Designing an antibody against a yeast glutaredoxin domain

The target is a glutaredoxin domain-containing protein from Saccharomycetales: MFEFITSWFKSEPISPKIIEDINSTINSHKVVVYSKTYCPYCKSTKELFGKLNQDFKVVELDNVSDGSVIQRGLKEITGQGTVPNIFINGKQIGGNSDLQSLYSQGKLLGLLA

The starting binder is an antibody Fv with a heavy chain (HC) and a light chain (LC): VH: QVQLQESGPGLVKPSETLSLTCTVSGFSITYGQSHWVRQAPGKGLEWLGVIVNKGFAVYNTPFTSRLTISVDTSKNQFSLKLSSVTAADTAVYYCARIDYYGRMHWGQGTLVTVSS VL: EIVLTQSPDFQSVTPKEKVTITCRASQSVDTVLHWYQQKPDQSPKLLIKHASTLQSGIPSRFSGSGSGTDFTLTINSLEAEDAATYYCQQFWNDKGTFGQGTKLEIK

Numbering runs sequentially along each chain rather than by an antibody scheme. All structures and outcomes here are computed, not measured, so real binding may differ.

The site spans two main stretches of the target. Lys51 to Asp55, where a helix runs into a loop, meets HC Thr30, Tyr31, Asn53 and Tyr100. The target's C-terminal stretch, Gly106 to Ala113, meets HC Gln33 and Ile98 and LC Val32, His50, Phe91, Trp92 and Asp94. HC Val52 and Phe56 bridge the two by resting on target Leu52 and Leu109. Each design is built from and compared with the baseline, meaning the best design so far.

Q: What happens with HC Thr30Leu/LC Trp92Thr?

A: The design underperforms the baseline by a wide margin in silico. HC Thr30 had a backbone hydrogen bond with target Asn53, and LC Trp92 lay against target Lys107 and Leu111. Threonine cannot cover as much surface as tryptophan, which may matter, but the new complex is too uncertain to inspect.

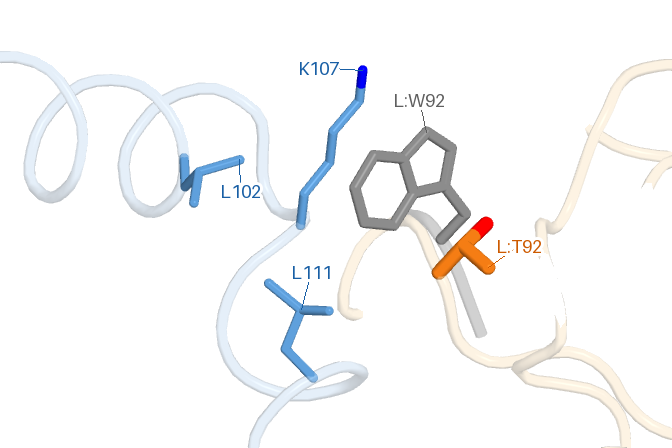
LC Trp92Thr beside target Leu102, Lys107 and Leu111, with the old side chain gray, the new one orange and target residues blue. Here and below, any dashes link polar atoms that lie close in one sampled model; a bond that most other predictions lack is treated as absent in the text.

Q: How does HC Val50Ile/LC Phe91Trp fare?

A: It underperforms greatly in silico, with no reliable placement on the target. HC Val50 only grazed target Leu109, whereas LC Phe91 sat against target Leu109, Gly110 and Ala113. Both replacements add bulk, so crowding is a plausible cause.

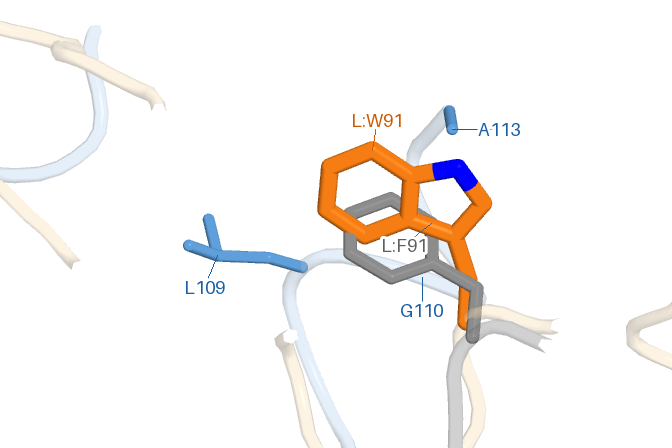
LC Phe91Trp with target Leu109, Gly110 and Ala113.

Q: What about HC Asp99Glu/LC Phe91Ile?

A: In silico, this pair also underperforms heavily, and its contacts cannot be trusted. The HC replacement lengthens an acidic side chain that just reached target Lys30. The LC replacement puts a branched side chain where a ring lay over target Gly110. Glycine leaves the helix backbone exposed, a surface that may suit a flat ring better.

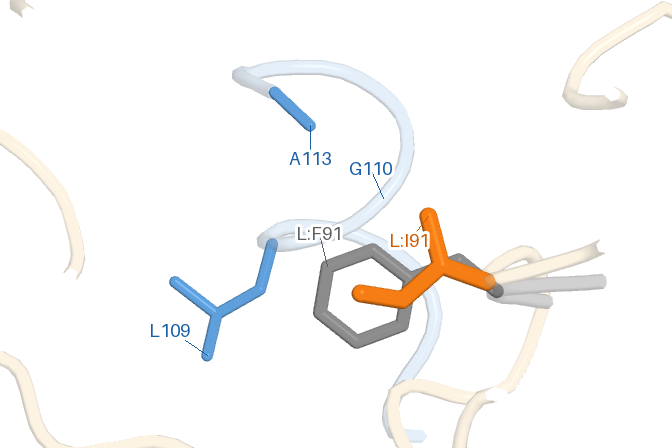
LC Phe91Ile with target Leu109, Gly110 and Ala113.

Q: What comes of HC Gln33Ser/HC Tyr100His?

A: It underperforms in silico. HC His100 keeps tyrosine's contact with target Asp55 and adds a hydrogen bond to it. However, the short HC Ser33 loses glutamine's hydrogen bond to the backbone of target Leu109, and HC Tyr31 comes off target Asn53. The new bond apparently does not repay these losses.

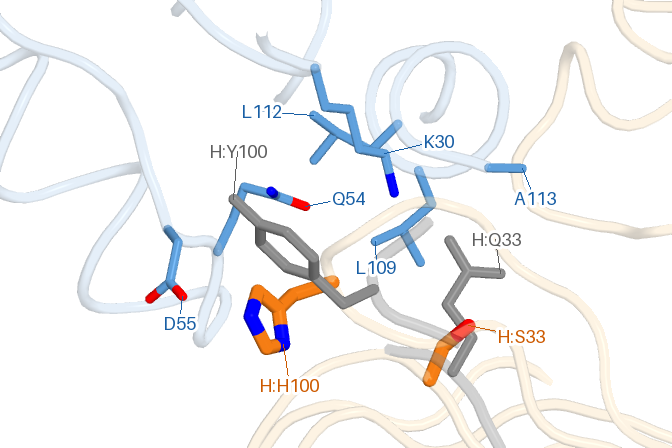
HC Gln33Ser/HC Tyr100His amid target residues including Asp55, Leu109 and Ala113.

Q: How does HC Asn53Ser/HC Tyr101Ser compare?

A: It outperforms the starting design in silico and becomes the baseline. HC Ser53 preserves the hydrogen bond to the backbone of target Lys51, while HC position 101 still only brushes target Lys30. Nearby, HC Gly32 and Val52 gain backbone hydrogen bonds with target Asn53. In exchange, HC Val52 and Phe56 lose their contact with target Leu109, and LC His50 loses its bond to target Ala113. Smaller side chains may let the HC loops settle against target Asn53, though neither replacement is tested alone.

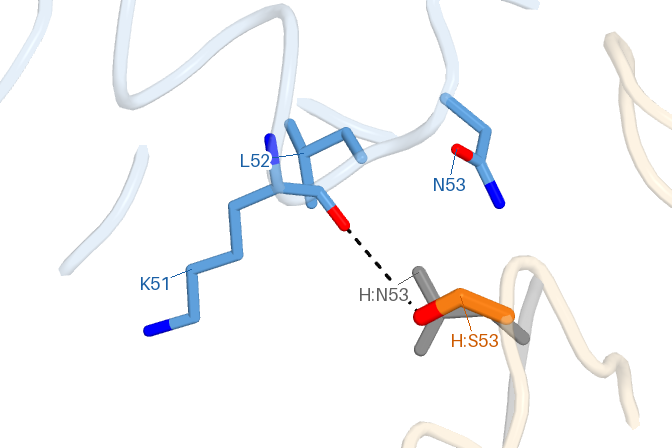
HC Asn53Ser with target Lys51, Leu52 and Asn53.

Q: What does HC Thr30Ser/HC Gly55Asp do?

A: It performs on a par with the baseline in silico and is not kept. HC position 30 stays at the fringe of target Asn53, and HC position 55 has no lasting contact before or after. HC Phe56 regains target Leu109, but HC Tyr31 and Gly32 lose their hold on target Asn53, and HC Ser53 its bond to target Lys51. These shifts may offset one another.

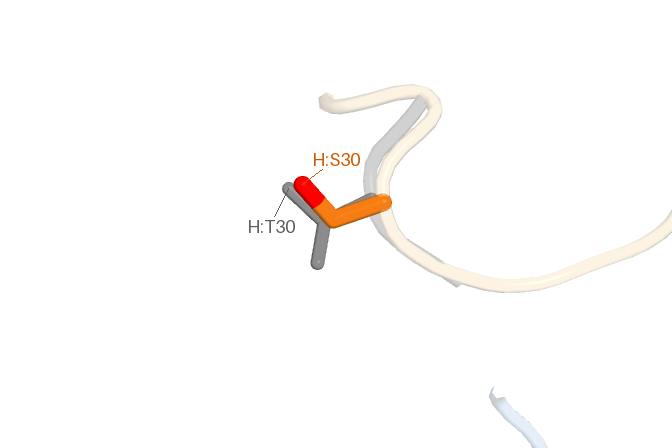
HC Thr30Ser, with no target residue near enough to draw.

Q: And HC Thr30Ser/LC Val32Ile?

A: This design underperforms in silico. The larger LC Ile32 keeps valine's contact with target Gly110 and also reaches Leu111. HC Ser30 skims target Asn53 as threonine did, but HC Tyr31 stops resting on that residue, as it does in the other Ser30 design. Extra hydrophobic contact does not guarantee a better prediction.

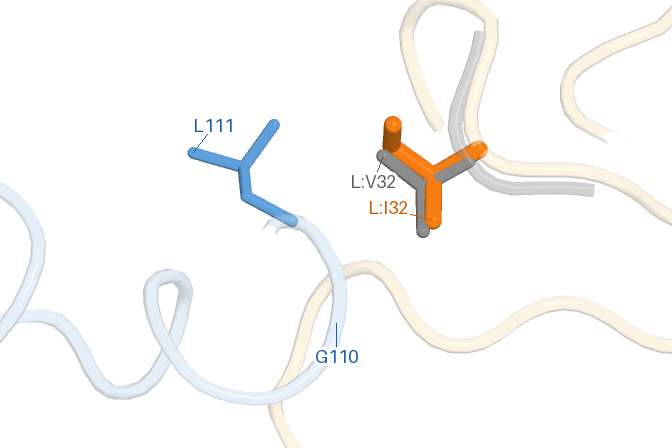
LC Val32Ile with target Gly110 and Leu111.

Q: What follows from HC Asp99Ser/LC Asp94Ser?

A: The pair underperforms in silico. LC Ser94 keeps the backbone bond to target Gly106 and the contact with Leu109, but its side chain bonds to the backbone of Gly106 instead of Leu109. LC Phe91 also loses target Leu109, although LC His50 gains contacts with target Leu111 and Ala113. HC position 99 remains marginal to target Lys30. A looser fit around Leu109 could be responsible, as could removing negative charge near target lysines.

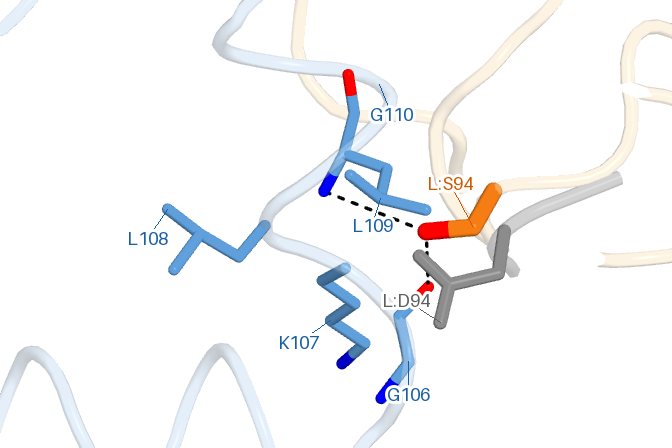
LC Asp94Ser with target Gly106 through Gly110.

Q: How does HC Gly55Asp/LC Phe91Tyr fare?

A: It outperforms the baseline in silico, and both replacements carry forward. LC Tyr91 covers target Leu109, Gly110 and Ala113 just as phenylalanine did, while HC position 55 still finds no stable partner. HC Phe56 recovers target Leu109, whereas HC Gln33 loses contact with target Ala113 and HC Ser53 its bond to target Lys51. Tyrosine preserves the ring and adds a hydroxyl, but the contacts do not clearly explain the gain or assign it to either replacement.

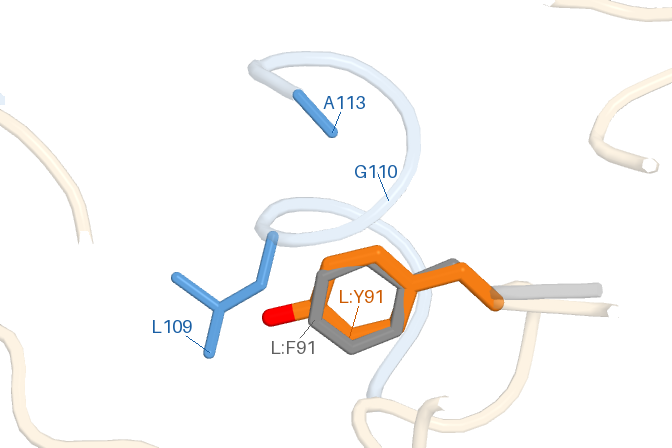
LC Phe91Tyr with target Leu109, Gly110 and Ala113.

Q: What happens with HC Tyr31His/HC Gly32Asn?

A: In silico, it underperforms the new baseline. HC Tyr31 rested on target Asn53, while histidine instead touches and hydrogen bonds to target Asp55. HC Asn32 retains glycine's backbone bond with target Asn53. The cost may lie in the lost ring contact or in giving up glycine's flexibility.

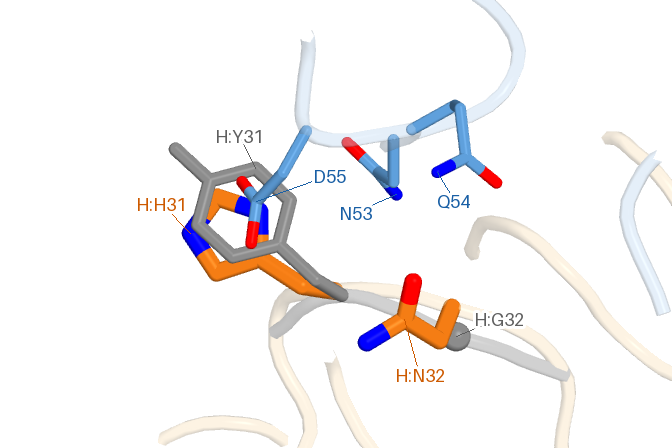
HC Tyr31His/HC Gly32Asn with target Asn53, Gln54 and Asp55.

Q: What about HC Tyr100Phe/LC Asp30Ile?

A: It underperforms in silico. HC Tyr100 lightly touched target Lys30, Gln54 and Asp55, and without the hydroxyl it no longer reaches Asp55. LC Asp30, which paired with target Lys91 at the start, has no persistent contact in this baseline, and isoleucine makes none either. HC Val52 gains target Leu109, but HC Gly32 loses its backbone bond with target Asn53. That loss may contribute, along with making the rim of the interface less polar.

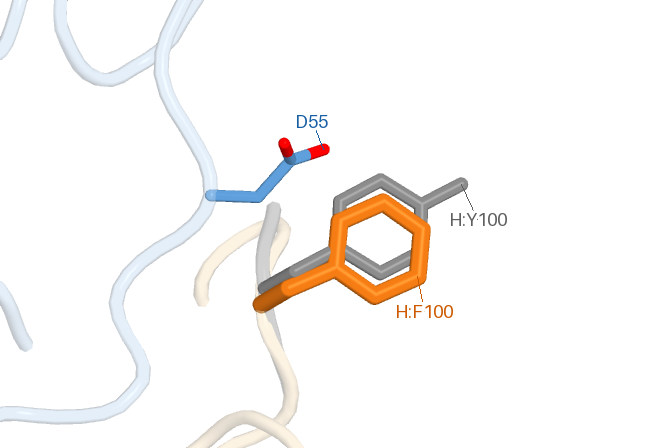
HC Tyr100Phe with target Asp55.

Q: How does HC Ser53Asn/HC Ile98Arg compare?

A: It underperforms severely in silico and yields no dependable complex. HC Ser53 sat loosely by target Lys51 and Asn53, and HC Ile98 lay against target Ala113. A long, positive arginine may fit poorly near target Lys30, but restoring HC Asn53 could also be to blame.

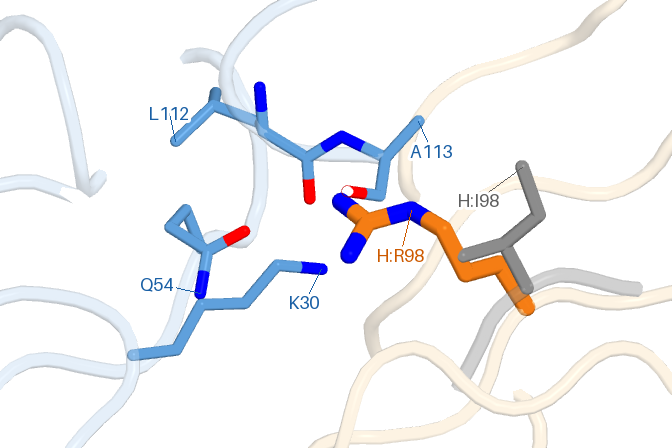
HC Ile98Arg laid onto the earlier design's pose, with target Lys30, Gln54, Leu112 and Ala113.

Q: What comes of HC Thr30Lys/HC Ile98Pro?

A: This design outperforms the baseline in silico and takes its place. HC Lys30 only grazes target Asn53, like threonine before it, and HC Pro98 gives up isoleucine's contact with target Ala113. The contacts do not explain the improvement. Proline restricts the backbone and might steady the third HC loop, but that is conjecture.

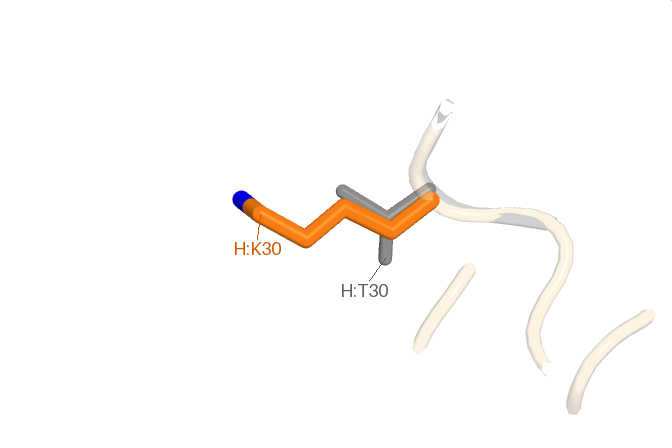
HC Thr30Lys, with no target residue near enough to draw.

Q: What does HC Ser53Asn/LC Tyr91Phe do?

A: It underperforms by a large margin in silico, and its position on the target is uncertain. HC Ser53 made only light contact with target Lys51 and Asn53, while LC Tyr91 covered target Leu109, Gly110 and Ala113. Both replacements restore starting residues, which suggests that a residue's value depends on the changes made around it.

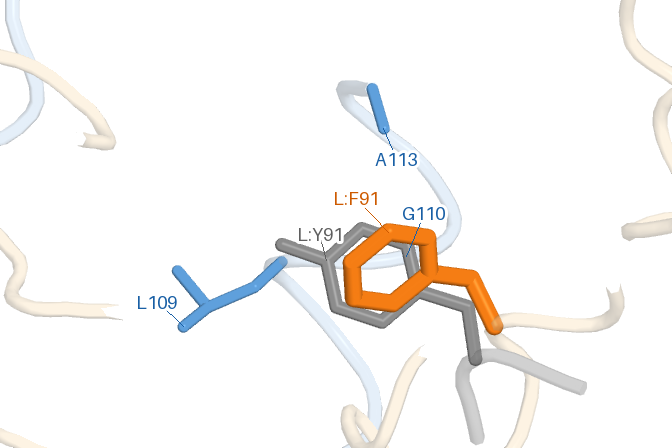
LC Tyr91Phe with target Leu109, Gly110 and Ala113.

Q: And HC Phe56Tyr/LC Trp92Ile?

A: In silico, the pair underperforms sharply. HC Tyr56 keeps phenylalanine's contacts with target Leu52, Tyr103 and Leu109. LC Ile92, however, merely brushes target Gly106 and Lys107, where tryptophan lay across Lys107 and Leu111. LC Asn93 loses its backbone bond with target Gly106, though LC Asp94 gains a bond to target Gly110. Losing the broad ring seems the likelier cause, but a hydroxyl among the target's leucines could also be costly.

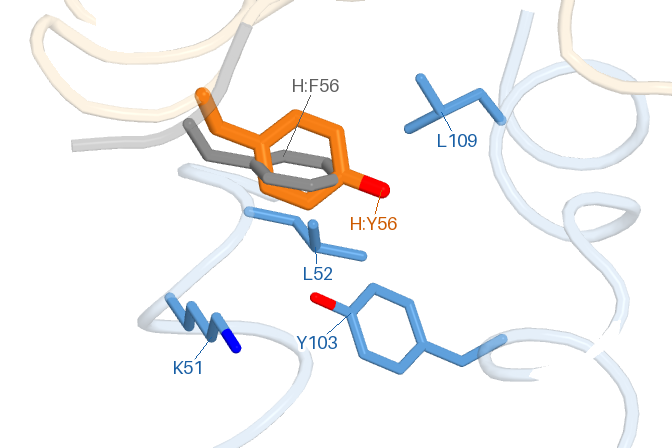
HC Phe56Tyr with target Lys51, Leu52, Tyr103 and Leu109.

Q: What happens with HC Gln33Phe/LC Tyr91Gln?

A: The design underperforms greatly in silico, leaving no trustworthy arrangement to examine. HC Gln33 both touched target Leu109 and bonded to its backbone, a bond that phenylalanine's side chain cannot make. LC Gln91 removes the ring that covered target Leu109, Gly110 and Ala113. Either change could disturb the center of the interface.

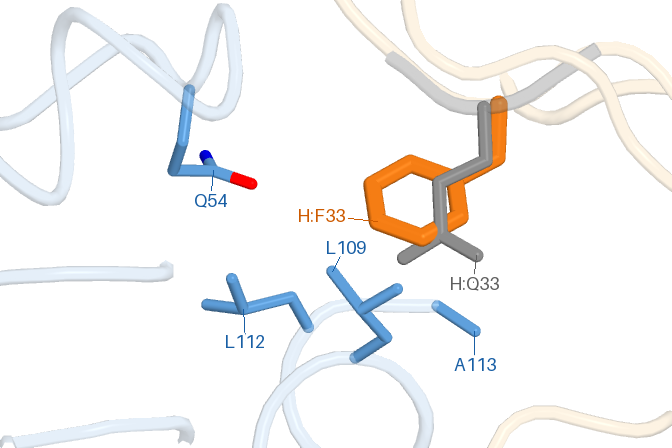
HC Gln33Phe with target Gln54, Leu109, Leu112 and Ala113.

The best design overall carries HC Thr30Lys/Asn53Ser/Gly55Asp/Ile98Pro/Tyr101Ser and LC Phe91Tyr. It far outperforms the start in silico, and its interface is predicted with confidence.

Its sequence is: VH: QVQLQESGPGLVKPSETLSLTCTVSGFSIKYGQSHWVRQAPGKGLEWLGVIVSKDFAVYNTPFTSRLTISVDTSKNQFSLKLSSVTAADTAVYYCARPDYSGRMHWGQGTLVTVSS VL: EIVLTQSPDFQSVTPKEKVTITCRASQSVDTVLHWYQQKPDQSPKLLIKHASTLQSGIPSRFSGSGSGTDFTLTINSLEAEDAATYYCQQYWNDKGTFGQGTKLEIK

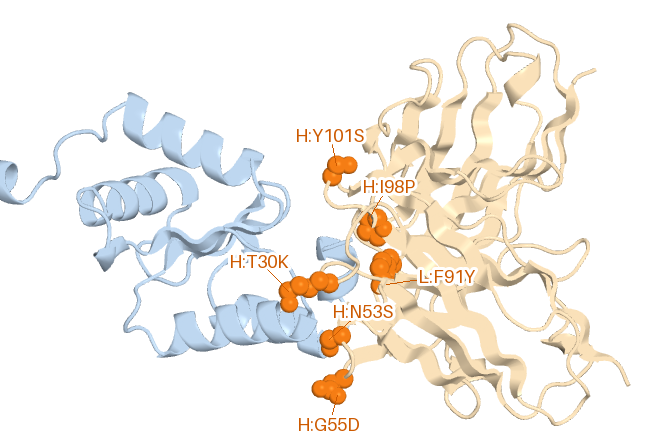
The whole final complex, with the target pale blue, the binder pale orange and side chains that differ from the start as orange spheres.

Against this target, the predictions favor aromatic cover for the C-terminal helix. LC position 91 suits a single six-membered ring over target Leu109, Gly110 and Ala113, with tyrosine in the best design. LC Trp92 lies across target Lys107 and Leu111, HC Phe56 joins target Leu52, Tyr103 and Leu109, and the compact LC Val32 sits on target Gly110.

They also favor hydrogen bonds to the target's backbone: HC Gln33 to Leu109, LC Asn93 and Asp94 to Gly106, and HC Gly32 to Asn53. Target Asn53 is further held by the ring of HC Tyr31 and the backbone of HC Val52. Around these contacts, the favored design has serine at HC positions 53 and 101 and proline at HC position 98, although none contributes much direct contact.

The predictions disfavor designs with tryptophan, isoleucine or glutamine at LC position 91, a smaller residue at LC position 92, a replacement for HC Gln33, arginine at HC position 98 or a return to HC Asn53. Neither design that gains a histidine bond to target Asp55 comes out ahead. Because every replacement is tested with a partner, these preferences are inferences from pairs, and together they favor keeping the central rings and backbone bonds while adjusting the loop residues around them.